Substitutions in a nanobody designed against a GNAT family acetyltransferase

The target was a GNAT family acetyltransferase from Bacillales.

Target sequence: MEFEFTKLEDEEFAFRNMKDDEVLAEISWTMLGDVMAVEHTFVSPTLRGQGVAKKLLDRAADYAREHDYKMEPICSYVVTAFERYDEYKDIKA

Starting nanobody, numbered sequentially along the chain: QVQLVETGGGLVQAGGSLRLSCAASGRTFSDLFIAWFRQAPGTEREFVALILNGGFIHYADSVKGRFVISRDNDKNMAYLQMNSLKSEDTAIYYCGAVEPSEIIRILSPRSYKYWGQGTQVTVSS

Structure prediction before any mutation:
């Protein structure tokens, strides 16, 4: 599954999976200096059961590592994931 | 359900310092994101500083290095230490708060649900 990097608004960015003009999956964040404040995670019901939310988070985490950013979890999915999995400790702000 | 009251504003000469306080009642501060915004006459509220419930802090570029935000969850207090004040810092300062699940855009005043009535800071040259 591929995710497109998108600028949404001033200092706000996302990774998205699109079908035509419809957003099927999204993780979005605001940049606070070198920290990604991860504010939103969305997965369409049509994609449920495929681990898409984790794939979104992993793509954002790789982006953070590529740019020497840290991530501050805001949305409930990412808060829970950072508590559940140890693999994000290197990028936790 | 959360009431916020800002104190500590006043008149100060440029180069001086003030410490603003934000007191909460009605519920515990510890689960809330806290931010300071300010509003000069004829302008919209603009972001100054934030502190998240986990302790992460971010400042607007215009105040970075001069202002220090902090919180004391045991006392339900947040603070803004303002140093090296400039005339451009003259504004009404507002304390805003919100549950993390309610955030849409963390730097936007629209994301903050609870507000105090503000405290005036006037910096004279």
């Amino acid at each position: 599954m591929e995710f497109e990097f998108t600028k949404l608004e001033d200092e706000e960015f996302a990774f998205r999976n699109m079908k035509d003009d419809e957003v099927l999956a999204e993780i979005s964040w605001t940049m606070l200096g070198d920290v990604m404040a991860v504010e939103h995670t969305f997965v369409s019901p049509t994609l449920r059961g495929q681990g898409v939310a984790k794939k979104l988070l992993d793509r954002a985490a790789d982006y953070a590592r590529e740019h020497d950013y840290k991530m501050e979890p805001i949305c409930s999915y990412v808060v829970t994931a950072f508590e559940r999995y140890d693999e994000y400790k290197d990028i936790k702000a | 359900q959360v009431q916020l009251v800002e104190t500590g504003g006043g008149l100060v000469q440029a180069g001086g310092s003030l410490r603003l306080s934000c007191a909460a009642s009605g519920r515990t501060f510890s689960d809330l994101f806290i931010a300071w915004f300010r509003q000069a006459p004829g302008t919209e509220r603009e972001f100054v500083a934030l502190i998240l419930n986990g302790g992460f802090i971010h400042y607007a570029d215009s105040v970075k290095g001069r202002f220090v935000i902090s919180r004391d969850n045991d006392k339900n207090m947040a603070y803004l230490q303002m140093n090296s004040l400039k005339s451009e810092d003259t504004a009404i300062y507002y304390c805003g708060a919100v549950e993390p699940s309610e955030i849409i855009r963390i730097l936007s005043p629209r994301s903050y649900k609870y507000w105090g009535q503000g405290t005036q800071v006037t910096v004279s040259s």

All structures were modeled, so every effect on binding is a prediction rather than a measurement.

The first step combined L52E and F56L in CDR2 with L107S in CDR3, and the variant was predicted to bind far more weakly than the starting nanobody. It could not be placed reliably on the target. Originally, L52 had rested against target E72, F56 against target L32, V35 and E72, and L107 against target T30 and L32. Reduced hydrophobic cover and a new negative charge near E72 were both plausible causes. The starting sequence remained the working design.

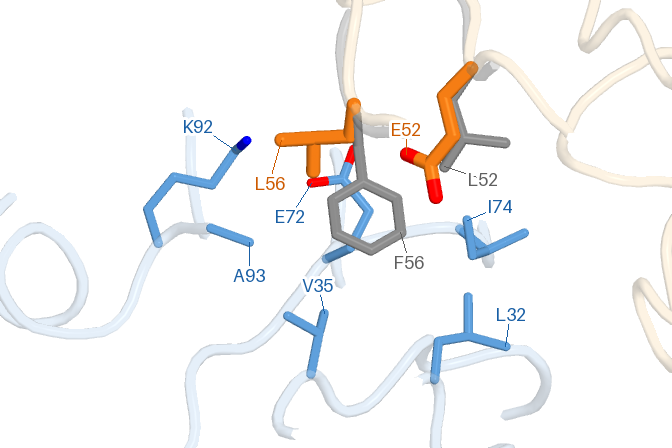
F56L and L52E laid onto the earlier pose near target L32, V35, E72 and I74, with old side chains in gray, new ones in orange and target residues in blue. Each close-up shows one of several predicted models, with close polar atoms joined by dashes; the discussion ignores those that don't recur across predictions.

Step 2 introduced L52I, F56D and L107Y, which were also predicted to weaken binding greatly. Again no dependable pose emerged. Aspartate at 56 would have put a negative charge where a phenyl ring had met target L32, V35 and E72, an unfavorable setting, although its effect could not be separated from the other two.

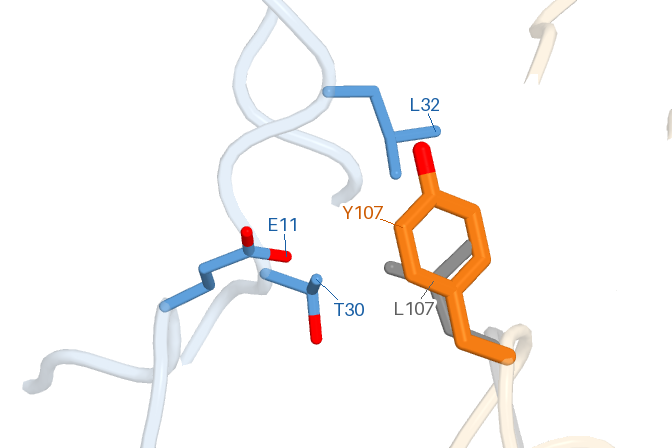
L107Y laid onto the earlier pose, with target E11, T30 and L32.

With F56L, I103F and I104A in step 3, the nanobody was predicted to bind more weakly. L56 reached only V35 of the three target residues that phenylalanine had covered, and binder L52 lost target E72. In CDR3, F103 kept the contact with target I74, while A104, like the isoleucine before it, only grazed target E39. The shrunken CDR2 contact was a likely contributor.

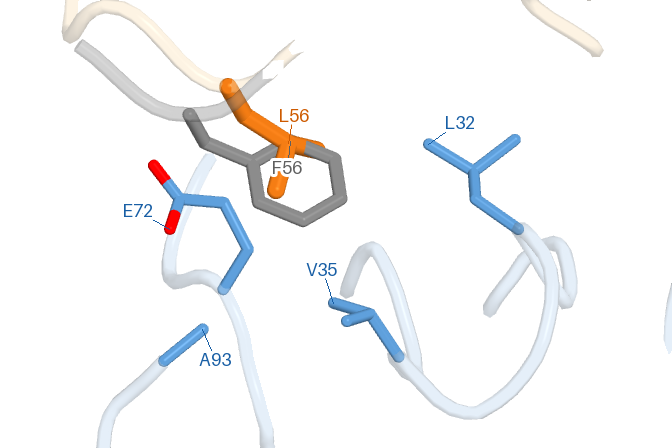
F56L with target L32, V35, E72 and A93.

Step 4 tested I104P alone, and weaker binding was predicted. The proline lay against target I74, but binder I103 lost that contact and binder I106 came away from target T30 and L32. Proline restricts the backbone, and it may have bent CDR3 out of a shape that suited its neighbors.

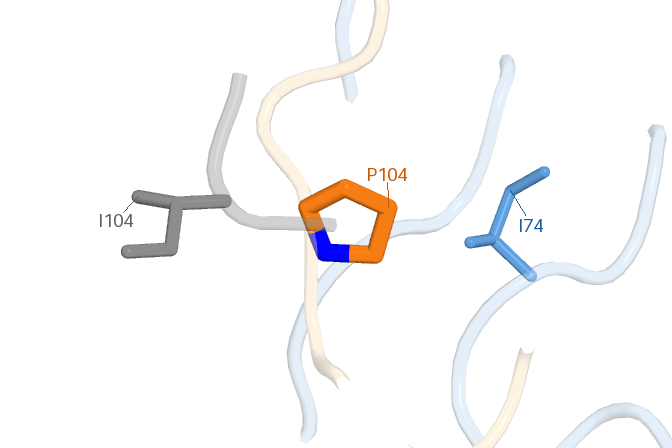
I104P with target I74.

In step 5, I104R gave a nanobody predicted to bind more tightly. Where isoleucine had hardly met the target, arginine formed salt bridges with target E12 and E26, hydrogen-bonded to S28 and lay against H40. Its long, positively charged side chain appeared well suited to this acidic stretch of strands. Nearby contacts shifted too: the backbone of binder R105 bonded to target E39, that of I106 switched from E39 to T30, and L52 took over target I74 from I103. This variant became the working design.

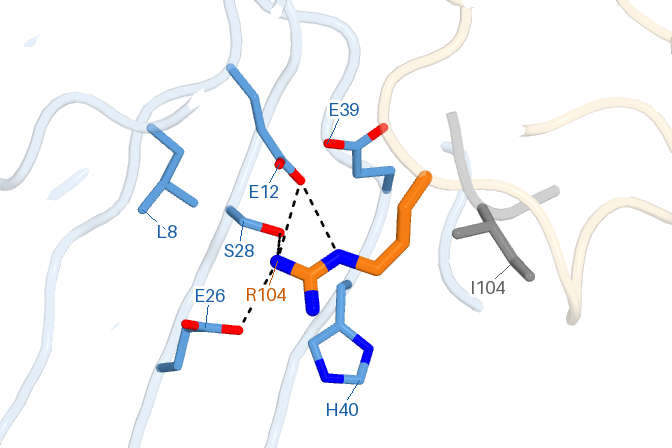
I104R with target E12, E26, S28, E39 and H40.

Step 6 added T28G, H58Y and R105N, and predicted binding tightened again. In CDR2, Y58 kept the histidine's contact with target L32 and extended to G33, hydrogen-bonding to its backbone, as the longer reach of a hydroxyl-tipped ring would allow. N105 gave up a salt bridge with target E12 but stayed against that residue, kept its backbone bond to E39 and gained a hydrogen bond to E9. Binder position 28, in CDR1, made no lasting contact before or after. The individual contributions were unresolved, and all three substitutions were carried forward.

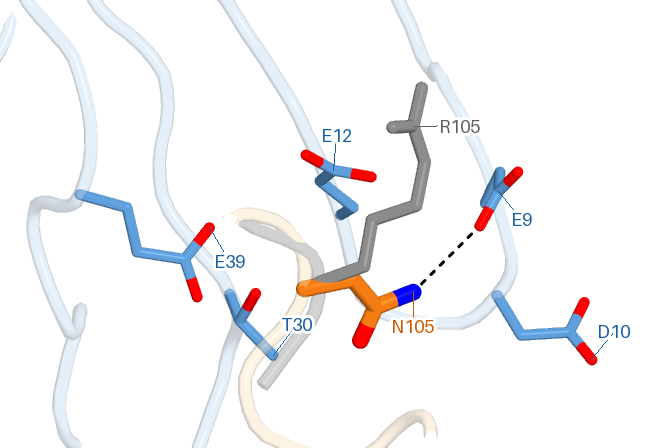
R105N with target E9, E12, T30 and E39.

D31E, in step 7, left predicted binding essentially unchanged. Neither aspartate nor glutamate at this CDR1 position engaged the target steadily, and the charge stayed the same. The working design kept D31.

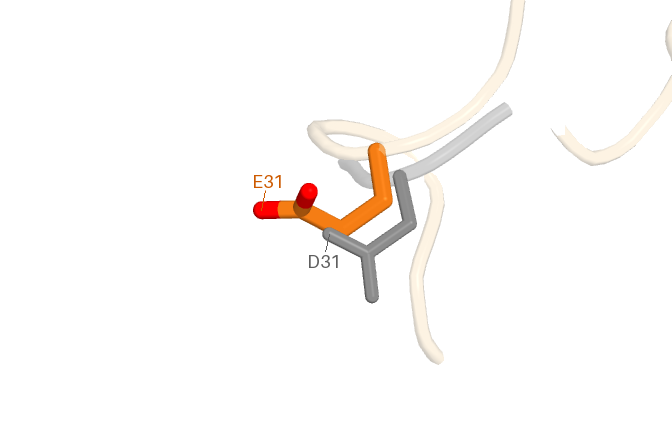
D31E, with no target residue close enough to be drawn.

Step 8 brought together L52K, Y58V and N105S, a variant predicted to bind much more weakly. Its position on the target was too uncertain to assign contacts. Valine could not have reproduced the tyrosine's hydrogen bond to target G33, lysine put a charge where leucine had touched target I74, and serine shortened the side chain that had reached target E9. Any of these might have contributed.

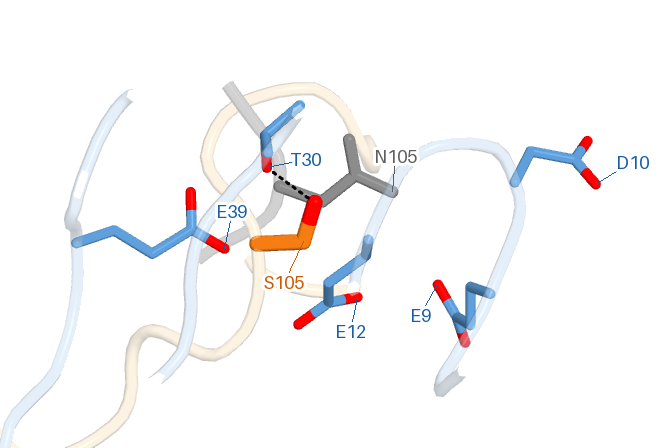
N105S with target E9, E12, T30 and E39.

For Y58H, R104I and L107K in step 9, the prediction was weaker binding. The two reversions removed the hydrogen bond to target G33, the salt bridge with E26 and the contact with H40. K107 stayed against target T30 and L32 and formed a salt bridge with E11, which leucine had merely touched. That new charge pair evidently did not make up for the losses, although lysine was not tested alone.

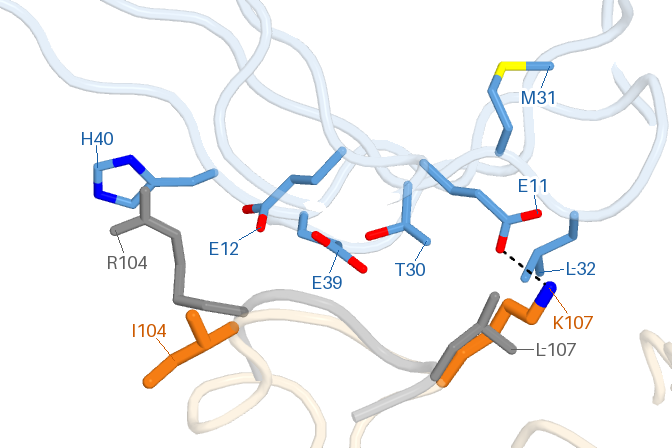
L107K and R104I with target E11, E12, T30, L32, E39 and H40.

Step 10 made the substitutions F56I, Y58W and L107F, and the nanobody was predicted to bind far more weakly. No credible complex was obtained. All three original side chains had converged on target L32, and all three replacements were hydrophobic, which suggested that this patch required particular shapes as well as nonpolar surface. Tryptophan also lacked the hydroxyl that tyrosine could offer target G33.

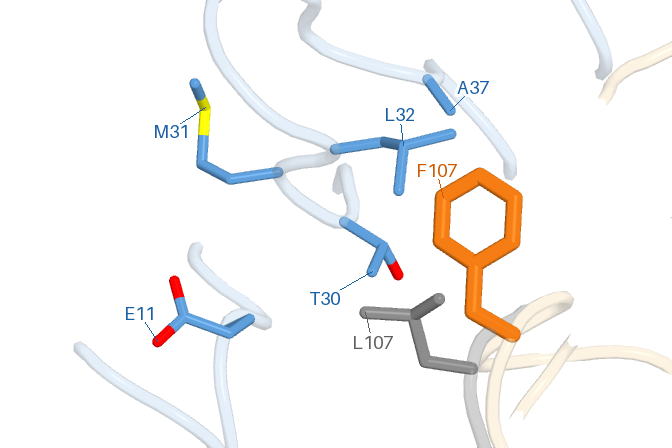
L107F with target E11, T30, L32 and A37.

After L52F in step 11, the nanobody was predicted to bind about as tightly as the working design. The larger ring touched target E72 as well as I74. Meanwhile binder I106 gained target I74 but lost L32 and its backbone bond to E39, and binder I103 also left E39. Gains and losses may have canceled, and leucine was retained.

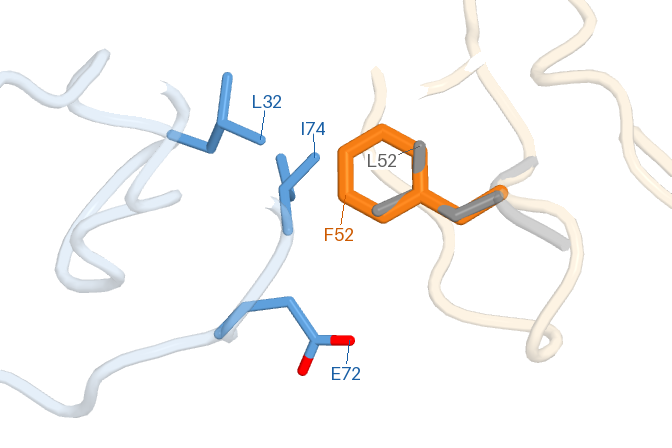
L52F with target L32, E72 and I74.

Step 12 combined F33I in CDR1 with E99L and K113S in CDR3, and the result was predicted to bind more tightly. The contacts did not explain this. I33 only brushed target I74, against which phenylalanine had rested, and positions 99 and 113 had no persistent target contact in either form. An indirect effect on loop shape was possible but unproven. All three entered the working design.

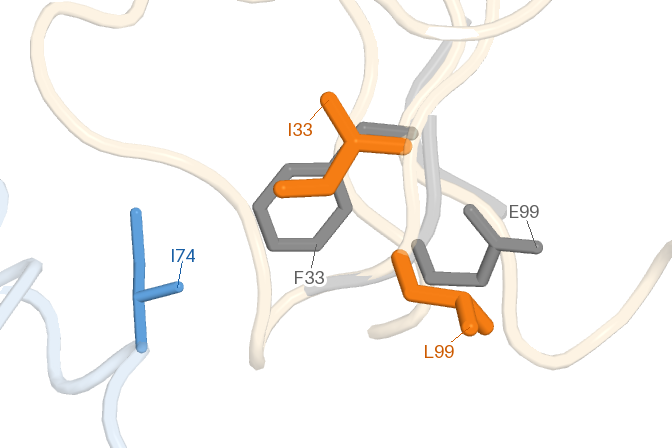
F33I and E99L with target I74.

The single substitution L107M, in step 13, was predicted to weaken binding. Leucine had spanned target E11, T30 and L32, whereas methionine held only L32. Binder I103 and I106 also lost contacts with target E39, although R104 gained a salt bridge with E12 and I106 a backbone bond to T30. The compact, branched leucine probably fitted this site better than the flexible methionine.

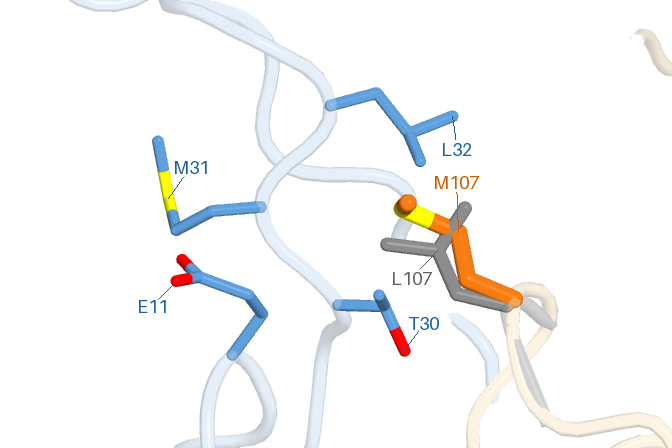
L107M with target E11, T30, M31 and L32.

In step 14, N105G, I106V and P109S together made little difference to predicted binding. G105 lost the asparagine's contact with target E12 but bonded to E39 through its backbone. V106 preserved the isoleucine's contacts with target T30, L32 and E39 and added a backbone bond to T30, while position 109 remained without a steady partner. Main-chain hydrogen bonds do not require a large side chain, which may explain the tolerance. The working design was unchanged.

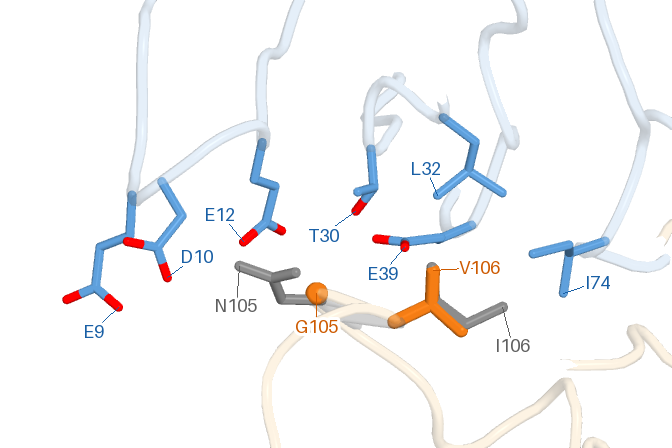
I106V and N105G with target E12, T30, L32 and E39.

Step 15, comprising Y58H, P100F and R104K, yielded a variant predicted to bind more weakly. H58 again touched target L32 without reaching G33. K104 stayed against target H40 but formed no salt bridge with E26, suggesting that a positive charge alone did not replace arginine's longer reach and broad guanidinium group. In CDR3, F100 settled against target I74, which proline had only skimmed, but the combination still fell short.

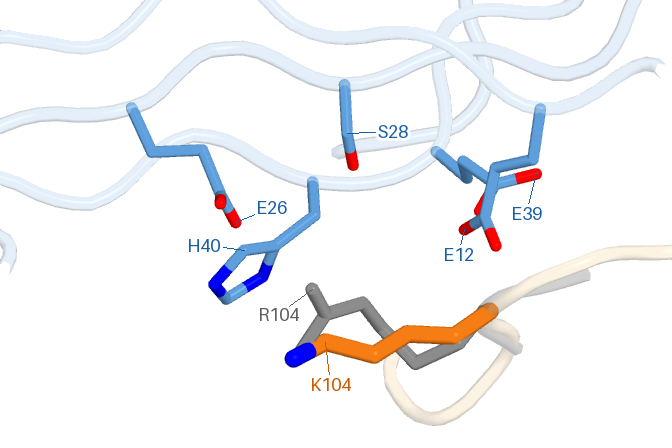
R104K with target E12, E26, S28, E39 and H40.

Weaker binding was likewise predicted for P100R, I106V and L107M in step 16. R100 gained a hydrogen bond to the backbone of target I74. V106 remained against target T30 and L32, with its backbone bond moving from E39 to T30, and M107 lost T30. Because methionine had been unfavorable alone and valine had been tolerated in step 14, L107M was the likeliest cause, though P100R could not be excluded.

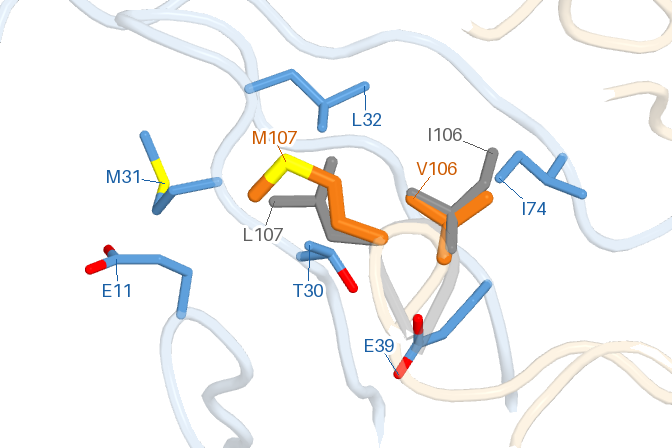
I106V and L107M with target E11, T30, L32 and E39.

Step 17 joined P100R with I103N and I106T, and this nanobody too was predicted to bind more weakly. R100 again bonded to the backbone of target I74, and N103 lay against I74 instead of E39. T106 made a backbone bond to target T30 but lost the one to E39, along with the side-chain packing against T30 and L32. Threonine is close to valine in size, so its polarity was a plausible reason for the lost packing.

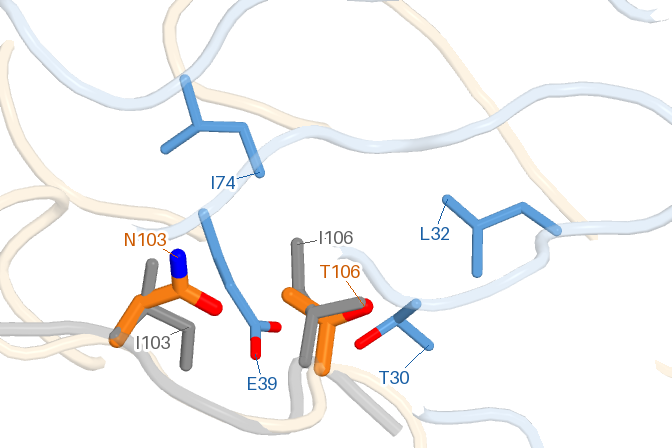
I106T and I103N with target T30, L32, E39 and I74.

In step 18, F56V alone was predicted to make binding much weaker. Valine kept only target E72, losing L32 and V35, and neighboring binder Y58 lost both its contact and its hydrogen bond with target G33. The phenyl ring therefore seemed to cover the hydrophobic patch while also helping to hold the tyrosine in place, consistent with the poor predictions for every variant that replaced it.

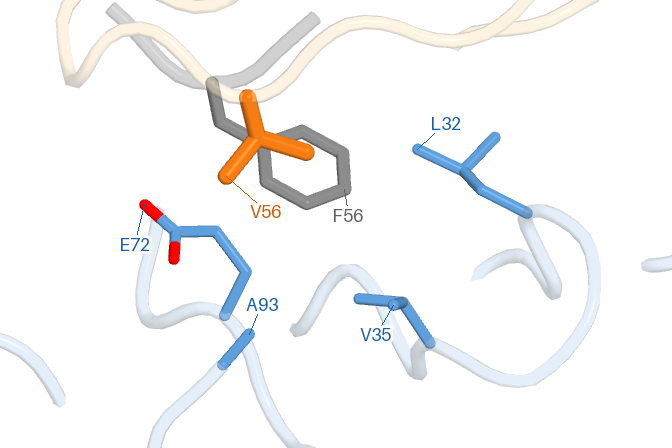
F56V with target L32, V35, E72 and A93.

The best design overall was the working design from step 12, which carried T28G, F33I, H58Y, E99L, I104R, R105N and K113S. It was predicted to bind far more tightly than the starting nanobody, and its interface was modeled with confidence.

Final nanobody: QVQLVETGGGLVQAGGSLRLSCAASGRGFSDLIIAWFRQAPGTEREFVALILNGGFIYYADSVKGRFVISRDNDKNMAYLQMNSLKSEDTAIYYCGAVLPSEIRNILSPRSYSYWGQGTQVTVSS

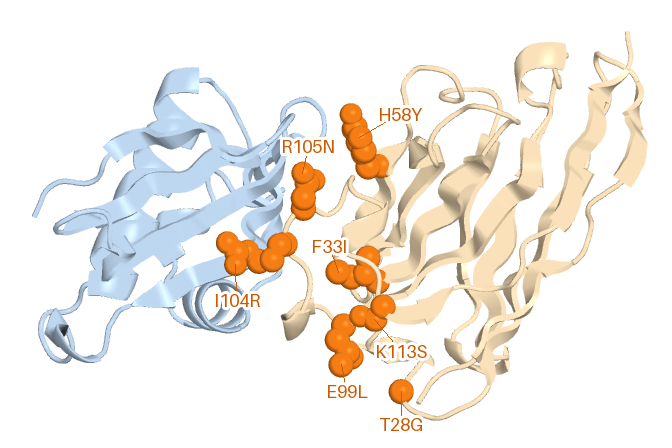
The final complex, with the target in pale blue, the nanobody in pale orange and side chains that differ from the start as orange spheres.

Taken together, the predictions favored a binder that enclosed target L32 with closely fitting hydrophobic side chains. From CDR2, this meant phenylalanine at 56, also covering target V35 and E72, and tyrosine at 58, bonding to the backbone of target G33. From CDR3, it meant leucine at 107 and a branched nonpolar residue at 106, isoleucine or apparently valine, with main-chain hydrogen bonding to target E39. Binder position 52 accommodated leucine or phenylalanine beside target E72 and I74, and I103 rested against target E39.

On the acidic side of the site, the predictions favored arginine at 104, pairing with target E26 and lying against H40, while the unchanged binder R110 paired with target E9. Positive charge was not required everywhere, since position 105 accepted asparagine or glycine in the combinations tested. The models argued against a smaller side chain at 56, proline at 104 and methionine at 107. Less firmly, because these changes came only in combinations, they also disfavored a charge at 52, loss of the tyrosine at 58, lysine at 104 and a polar residue at 106.